Antibody substitutions against the sulfur carrier protein ThiS

The target is the sulfur carrier protein ThiS from Acidobacteriota: MPLTLVLNGQPRTFDTLSQPVSLDLVVVELGLKGDRVAVEHNGVIVPRSAWAQTSVTADDRLEVVHFVGGGSQS

The starting binder is an antibody Fv, its heavy (H:) and light (L:) chains each numbered sequentially: VH: QVQLVQSGAEVKKPGASVKVSCKASGYTFTSYFIEWVRQAPRQGLEWMGEIDAEDGETRLNQKFKDRVTMTRDTSTSTVYMELSSLRSEDTAVYYCARGGYGILFAYWGQGTLVTVSS VL: DIVMTQTPLSLSVTPGQPASISCRSSQSLLDSLDVNLLYWYLHKPGQPPQLLIYEASNRVSGVPDRFSGSGSGTDFTLKISRVEAEDVGVYYCMQGLEYPDTFGGGTKVEIK

Structure prediction before any mutation:
């Protein structure tokens, strides 16, 4: 069953991902440079070191933005 | 103050290796990537790769993959870039910058001139 | 690799006059978040590169408002509304969409 979630306020369907899936794999599927983005999952900022342990399921909300500079790794 | 201080200029012969250091201060070293960019004389900027100071993982420009090694020493807050099998076209100024963020952010080392001549 | 092409290679500008620099990419720089991952740097003599514009059109804090970026997709422009002596150097565009990050060939700006 394809994963559908709310990305930056819009529905996004991932045909290649099956829930549950880790947040790091969602970032890879989006084609994003993981060291260059910040992610908020269901209202909680998730540091990159925790992405692999963060489970994403249907109808979850992600906010993903690019860093301008000086981002945190943890 | 955030500061990146690089090792001094080097003169090398073709076939040798060079190891450039980049010592960081004024911030939490393990919280940031360090980027490496070079500029050959009268040429543009070229991204060489990056290293995560926390775990030492690297992402390297495929052009240099088998010739470049990046390492770090968290006890001295220092990153190293080693380029092997040097050719005359490797003559350049080599910069470290704080980043994934360093290309997007203003903290750069002073540059290290590496000259490769026979 | 994404190829970045800058024009012109050099500009000689009378102080106070405008300058315009073009950057074209071999593929669209618009990412999956609808952001153009295009960056403008100034490399002044004797200094490391300095970021001026990020994501095509956003000016870095502290960069004078005479610098502006525009464009989308594959065509981008940096404009300097009134060139000053301190603006001398080589301007580079860079794409951040794919690894490796790649730079344009540079545009040298001089005062005549």
């Amino acid at each position: 069953m394809p994963l559908t979630l709310v990305l930056n306020g819009q529905p996004r369907t991932f045909d290649t991902l099956s829930q549950p899936v880790s947040l790091d794999l969602v970032v890879v599927e989006l084609g994003l440079k993981g060291d260059r983005v910040a992610v908020e999952h269901n209202g909680v900022i998730v540091p990159r070191s925790a992405w692999a342990q963060t489970s994403v399921t249907a109808d979850d909300r992600l906010e993903v933005v690019h860093f301008v500079g000086g981002g945190s790794q943890s | 103050q955030v500061q990146l201080v690089q090792s001094g200029a080097e003169v090398k012969k073709p076939g040798a290796s060079v190891k450039v250091s980049c010592k960081a201060s004024g911030y939490t070293f393990t919280s940031y990537f360090i980027e490496w960019v070079r500029q050959a004389p009268r040429q543009g900027l070229e991204w060489m790769g990056e290293i995560d100071a926390e775990d030492g993982e690297t992402r390297l420009n495929q052009k240099f993959k088998d010739r470049v090694t990046m390492t770090r020493d968290t006890s001295t807050s220092t990153v190293y870039m080693e380029l092997s099998s040097l050719r005359s076209e490797d003559t350049a100024v080599y910069y470290c910058a704080r980043g994934g963020y360093g290309i997007l952010f203003a903290y750069w080392g002073q540059g290290t001139l590496v000259t490769v001549s026979s | 690799d994404i190829v970045m092409t800058q024009t012109p290679l050099s500009l000689s500008v009378t102080p106070g006059q405008p300058a315009s620099i073009s950057c074209r990419s071999s593929q669209s720089l618009l990412d999956s978040l609808d952001v153009n991952l295009l960056y403008w740097y100034l490399h002044k003599p004797g200094q490391p590169p300095q970021l001026l514009i990020y994501e095509a059109s956003n000016r870095v804090s502290g960069v004078p408002d005479r610098f502006s970026g525009s464009g989308s997709g594959t065509d981008f422009t940096l404009k300097i509304s009134r060139v000053e002596a301190e603006d001398v150097g080589v301007y580079y565009c860079m794409q951040g969409l794919e690894y490796p990050d790649t730079f344009g060939g540079g545009t040298k700006v001089e005062i005549k």

All structures and binding outcomes here are computed predictions, not measurements.

1. Might H:S31R be expected to bind the target more poorly than the starting design? No, binding should be similar. The serine, in CDR-H1, makes a backbone hydrogen bond with target Q73, whereas the arginine finds no lasting partner. Elsewhere, H:L104 comes to rest against target R36. The bond to Q73 seems dispensable or easily offset, and the starting design remains the current lead.

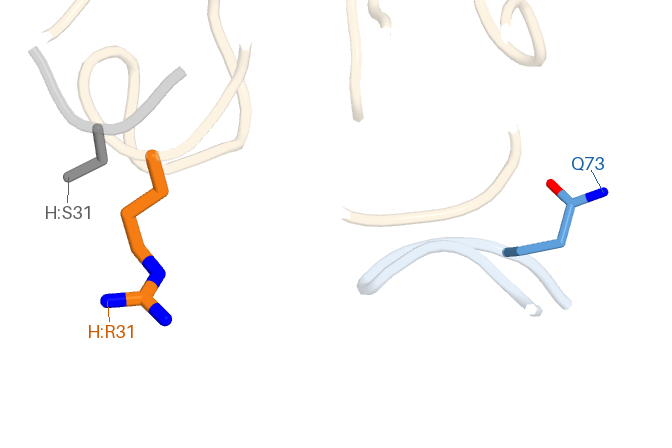
H:S31R is shown with target Q73, with the old side chain in gray, the new one in orange and the target in blue. Here and below, any dashes link polar atoms that lie close in one sampled model; some don't hold up in repeat predictions, and the text doesn't count them.

2. Which direction does the predicted affinity move with H:Y101N+H:I103A? Upward. In CDR-H3, the tyrosine lies against target F67, which the asparagine only grazes. The isoleucine has no stable contact, and the alanine just reaches target V68. The binder shifts its pose, and H:L104 meets target R36. Smaller side chains may let the loop settle better, though neither substitution can be credited alone. Both are carried forward.

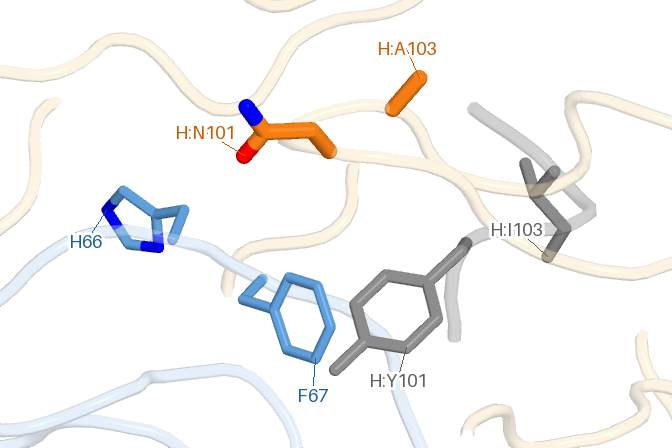
H:Y101N+H:I103A appears near target H66 and F67, with the old binder laid onto the new pose.

3. Is there any binding benefit from L:Y99W? Yes, a predicted benefit. Both rings, in CDR-L3, lie against target K33 and R36. Tryptophan gives up the tyrosine's hydrogen bond to target D35, while neighboring L:E98 gains a backbone hydrogen bond to K33. The broader ring may better suit the long, positively charged side chains of lysine and arginine. This candidate becomes the current lead.

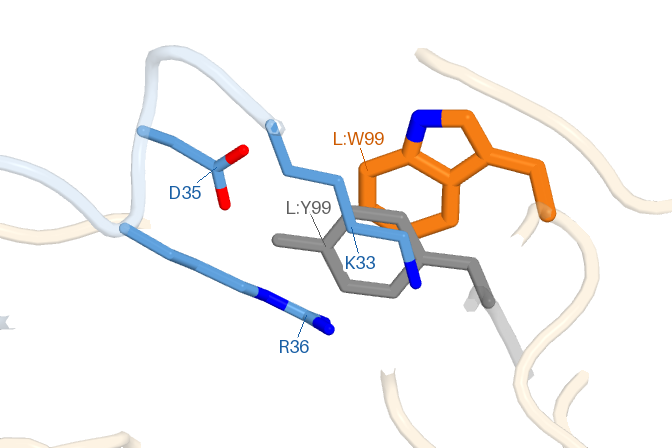
L:Y99W is shown with target K33, D35 and R36.

4. Is L:D101M predicted to bind more tightly than the current lead? No, far less tightly. This CDR-L3 aspartate forms salt bridges with target K33 and R36, which a neutral methionine cannot do. The candidate cannot be placed reliably on the target, so its contacts are unknown, but the missing negative charge is a likely cause. The aspartate stays.

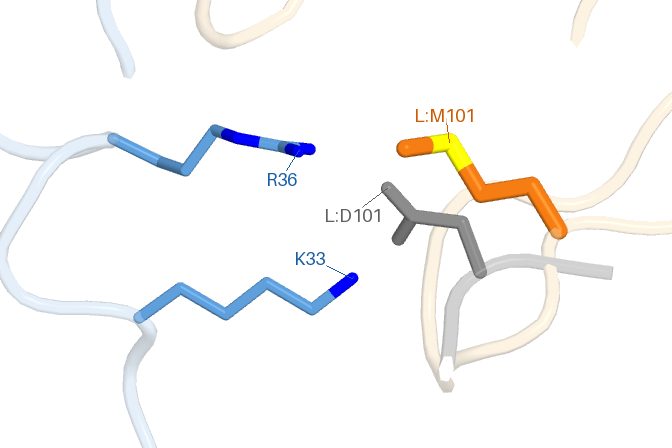
L:D101M is shown with target K33 and R36.

5. For someone deciding whether to order L:W99D, should it bind better or worse than the current lead? Worse; predicted binding drops. Aspartate forms a salt bridge with target K33, but the ring's packing against K33 and R36 disappears, as does the backbone bond from L:E98. H:R59 gains a salt bridge with target D35 while approaching the like charges of K33 and R36. Aromatic surface appears to matter more here than charge pairing, and tryptophan is kept.

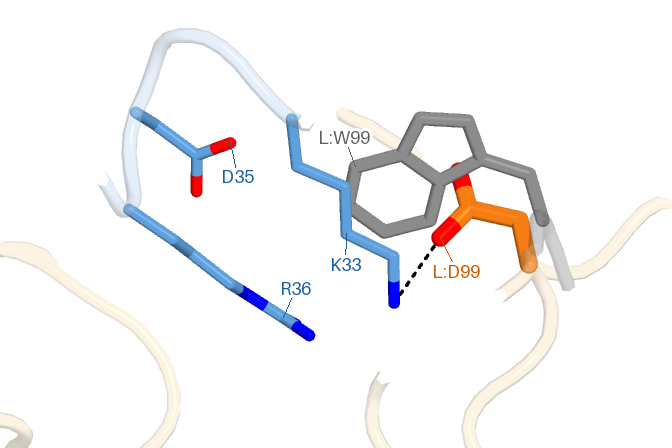
L:W99D appears alongside target K33, D35 and R36.

6. Might L:V35N be expected to bind more poorly? Yes, poorer binding is expected. Valine and asparagine at this CDR-L1 position both rest against target H66, so the contacts alone do not explain the drop. One possibility is that the polar amide sheds water without gaining a hydrogen bond in return. The current lead keeps its valine.

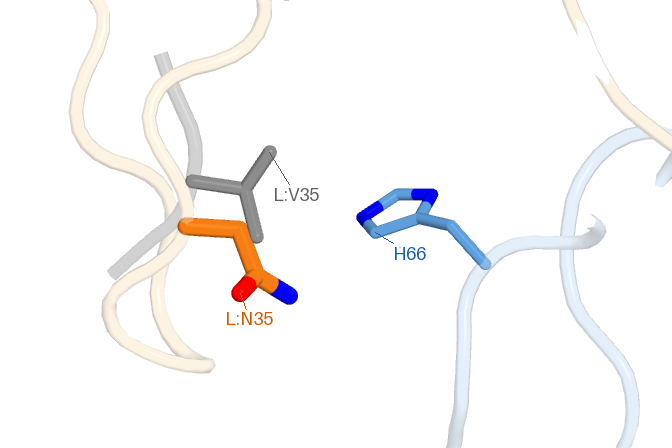
L:V35N is shown with target H66.

7. Which way does the computed affinity move with H:L104P? Upward. Proline keeps the leucine's contact with target R36. Meanwhile H:Y32, in CDR-H1, now lies against target G70 and hydrogen bonds to its backbone. Because proline restricts backbone motion, it may hold CDR-H3 in a shape that helps the neighboring loop engage. The substitution joins the current lead.

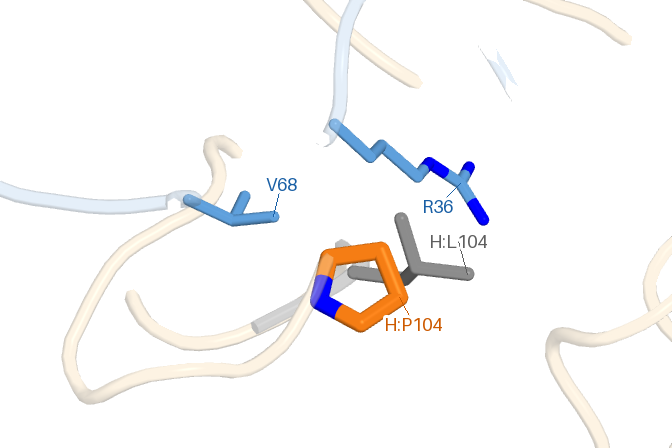
H:L104P is shown with target R36 and V68.

8. Does L:L97N bring any binding benefit? No benefit and no harm are predicted. Leucine and asparagine alike only brush target G31 and K33. This CDR-L3 side chain seems too peripheral for its polarity to matter much, and the substitution is not kept.

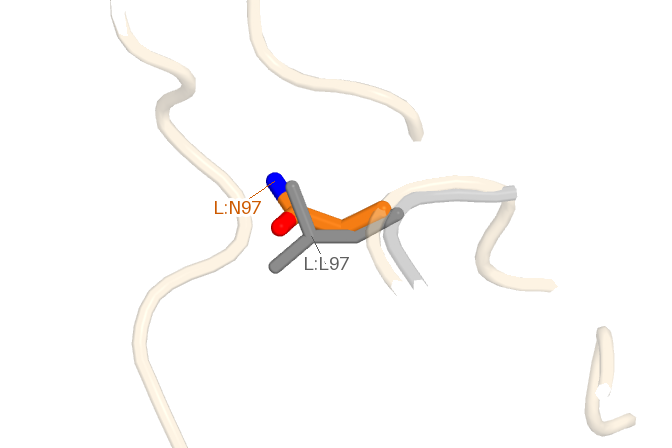
L:L97N is shown with no target residue close enough to draw.

9. Should H:G102R+L:W99Y bind more tightly than the current lead does? No, less tightly, by prediction. The CDR-H3 glycine skims target V68, whereas arginine hydrogen bonds to the backbone of target H66. Tyrosine keeps contact with target K33 and bonds to D35 but lacks tryptophan's packing against R36. H:Y32 also loses its hold on target G70. Candidate 3 suggests that giving up tryptophan contributes, although this pair does not separate the effects. Neither substitution is kept.

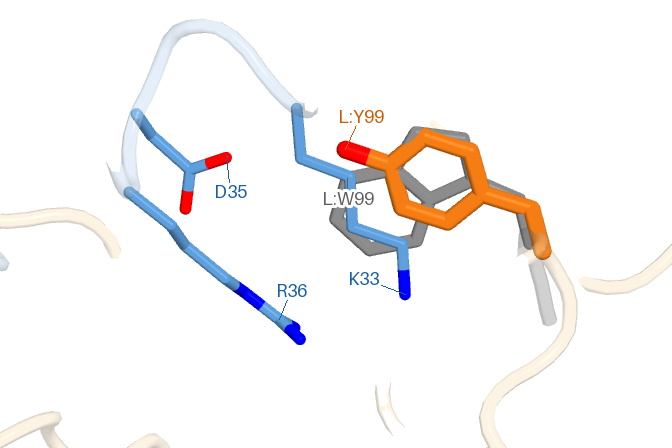
The L:W99Y substitution is shown with target K33, D35 and R36.

10. If L:V60A were ordered, would it be expected to bind better or worse than the current lead? Neither; it should be about the same. At this CDR-L2 position, neither valine nor alanine makes lasting contact with the target, which probably explains the indifference. The current lead stands.

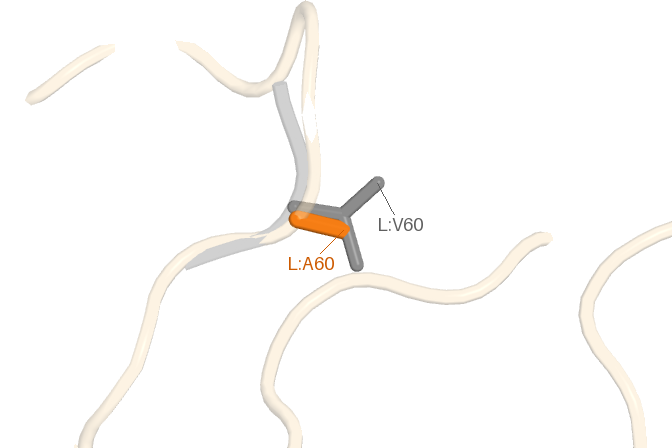
L:V60A appears without target residues, as none is near enough to draw.

11. Might H:G102K be expected to bind more poorly? No, binding should be similar. The glycine's faint contact with target V68 goes, and lysine finds no consistent partner. The position apparently has room for a long, charged side chain but gains nothing from this one. Glycine stays.

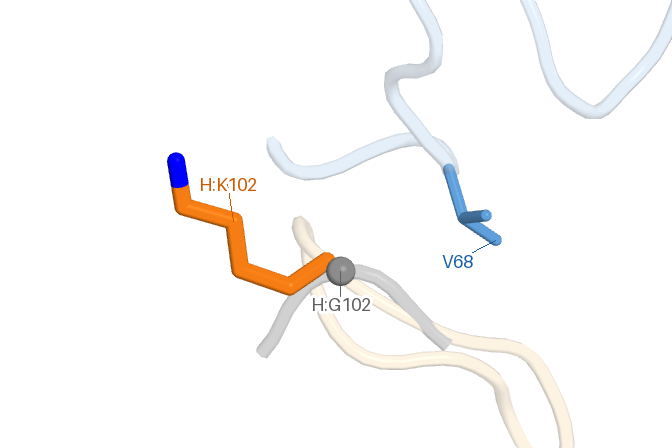
H:G102K is shown with target V68.

12. Which direction does the predicted affinity take with H:N101F+H:A103E? Steeply downward. In the current lead, both positions only graze target V68. Phenylalanine nestles against target A38 and F67 and makes a backbone hydrogen bond with G69, while glutamate has no stable partner and H:Y32 loses its packing against G69. Added bulk or an unpaired charge may outweigh the new contacts, but neither substitution can be blamed alone. Both are discarded.

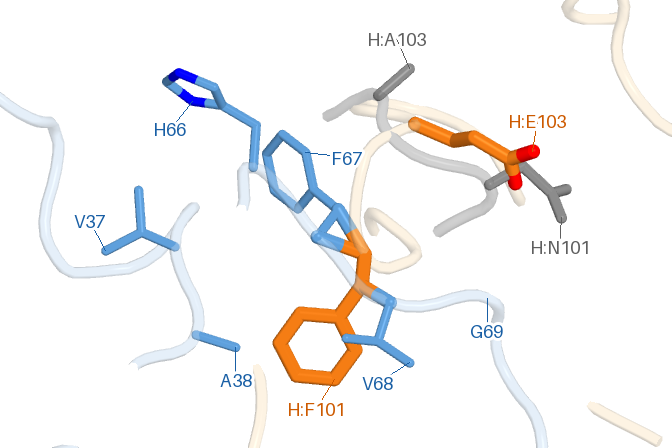
H:N101F+H:A103E appears with target V37, A38 and H66 through G69, with the old binder laid onto the new pose.

13. Is any binding benefit expected from H:G99N? No benefit, no harm. At the base of CDR-H3, glycine lightly touches target V68, and asparagine lightly touches target R36 instead. Trading one marginal contact for another seems to count for little, and the current lead is unchanged.

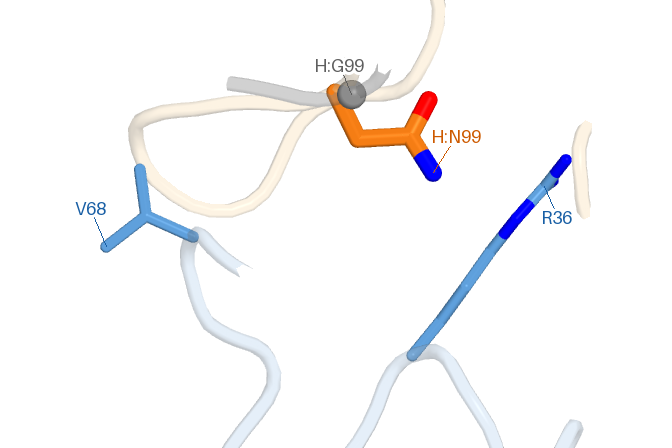
H:G99N is shown with target R36 and V68.

14. Is H:A103S+L:S32F predicted to bind more tightly than the current lead? No, less tightly. L:S32, in CDR-L1, makes a backbone hydrogen bond to target R12, and it both rests against target L30 and bonds to that residue's backbone. Phenylalanine retains only the packing. In CDR-H3, the new serine loses alanine's slight touch on target V68. The missing hydrogen bonds are a plausible cause, though neither substitution is tested alone. Neither is carried forward.

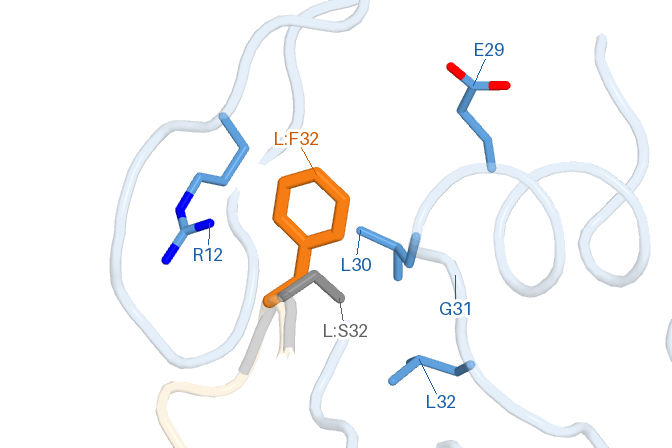
The L:S32F substitution is shown with target R12 and E29 through L32.

15. For someone weighing an order of H:A103G+L:W99Y, should it bind better or worse than the current lead? Worse; modelled binding drops. Glycine brushes target V68 much as alanine does, while tyrosine lies against target K33 but no longer covers R36. This fits the preference for tryptophan in candidate 3, although a more flexible CDR-H3 could also play a part. The current lead stays as it is.

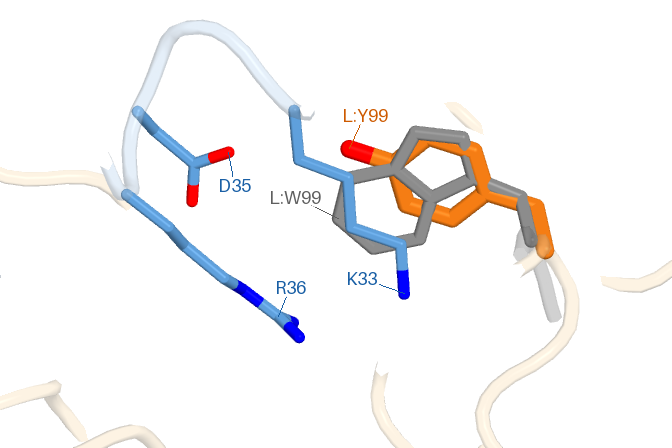
The L:W99Y substitution appears beside target K33, D35 and R36.

16. Might H:P104M be expected to bind more poorly? Yes, poorer binding is expected. Methionine still meets target R36, but the surrounding contacts rearrange. H:Y32 loses its packing and hydrogen bond with target G70, H:F33 leaves target R48 for G69 and G70, and H:R59 gains a salt bridge with target D35. Since leucine, methionine and proline all reach R36, proline's advantage probably lies in loop shape. Proline is kept.

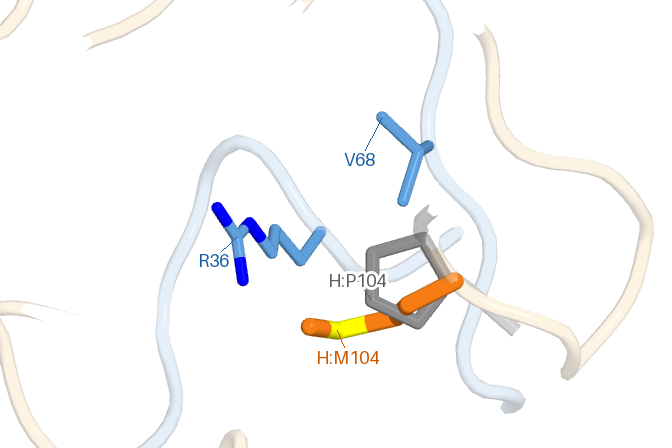
H:P104M appears with target R36 and V68, with the old binder laid onto the new pose.

The best design overall carries H:Y101N+H:I103A+H:L104P+L:Y99W. It is predicted to bind far better than the starting design, and its interface is modelled with confidence.

Its sequence is: VH: QVQLVQSGAEVKKPGASVKVSCKASGYTFTSYFIEWVRQAPRQGLEWMGEIDAEDGETRLNQKFKDRVTMTRDTSTSTVYMELSSLRSEDTAVYYCARGGNGAPFAYWGQGTLVTVSS VL: DIVMTQTPLSLSVTPGQPASISCRSSQSLLDSLDVNLLYWYLHKPGQPPQLLIYEASNRVSGVPDRFSGSGSGTDFTLKISRVEAEDVGVYYCMQGLEWPDTFGGGTKVEIK

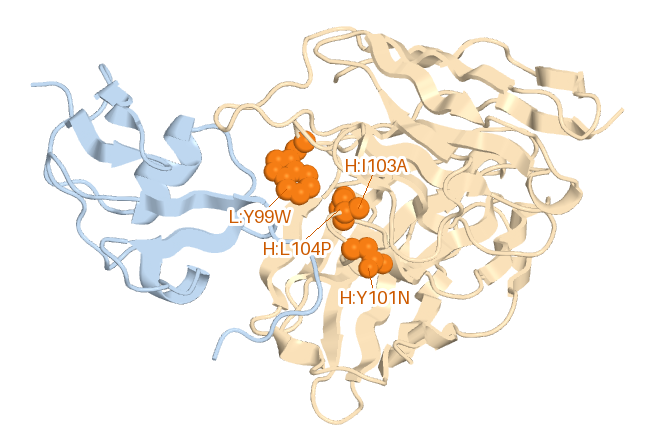
The whole final complex is shown with the target in pale blue, the binder in pale orange and the side chains that differ from the start as orange spheres.

What does this target want from a binder? The predictions favor acidic and aromatic side chains around target K33 and R36. L:D101 forms salt bridges with both, L:W99 covers both with its broad ring, and the backbones of L:G96 and L:E98 hydrogen bond to K33. H:E35 and H:E50 also pair with R36, despite lying near the like charge of target D35. H:D52 pairs with target R48, and H:F33 rests against D35 and R48. These heavy-chain positions are never varied, so their importance is inferred from the structure alone.

In CDR-L1, the favored design sets nonpolar L:L33 against target L7, L32, V64 and H66. L:V35 and L:L37 also meet H66, L:D31 hydrogen bonds to it, and the small, polar L:S32 bonds to target R12 and L30. In CDR-H3, the predictions favor the compact pair H:N101 and H:A103, along with a rigid H:P104, whose presence coincides with H:Y32 engaging target G70.

The predictions argue against replacing the acid at L:D101 with a nonpolar side chain, shrinking L:W99, putting a polar amide at L:V35, or exchanging H:P104 for a flexible residue. With less certainty, because the substitutions come in pairs, they also disfavor a bulky ring at L:S32 and added bulk and charge at H:N101 and H:A103. A new salt bridge or hydrogen bond is no assurance of better predicted binding when established contacts are lost along the way.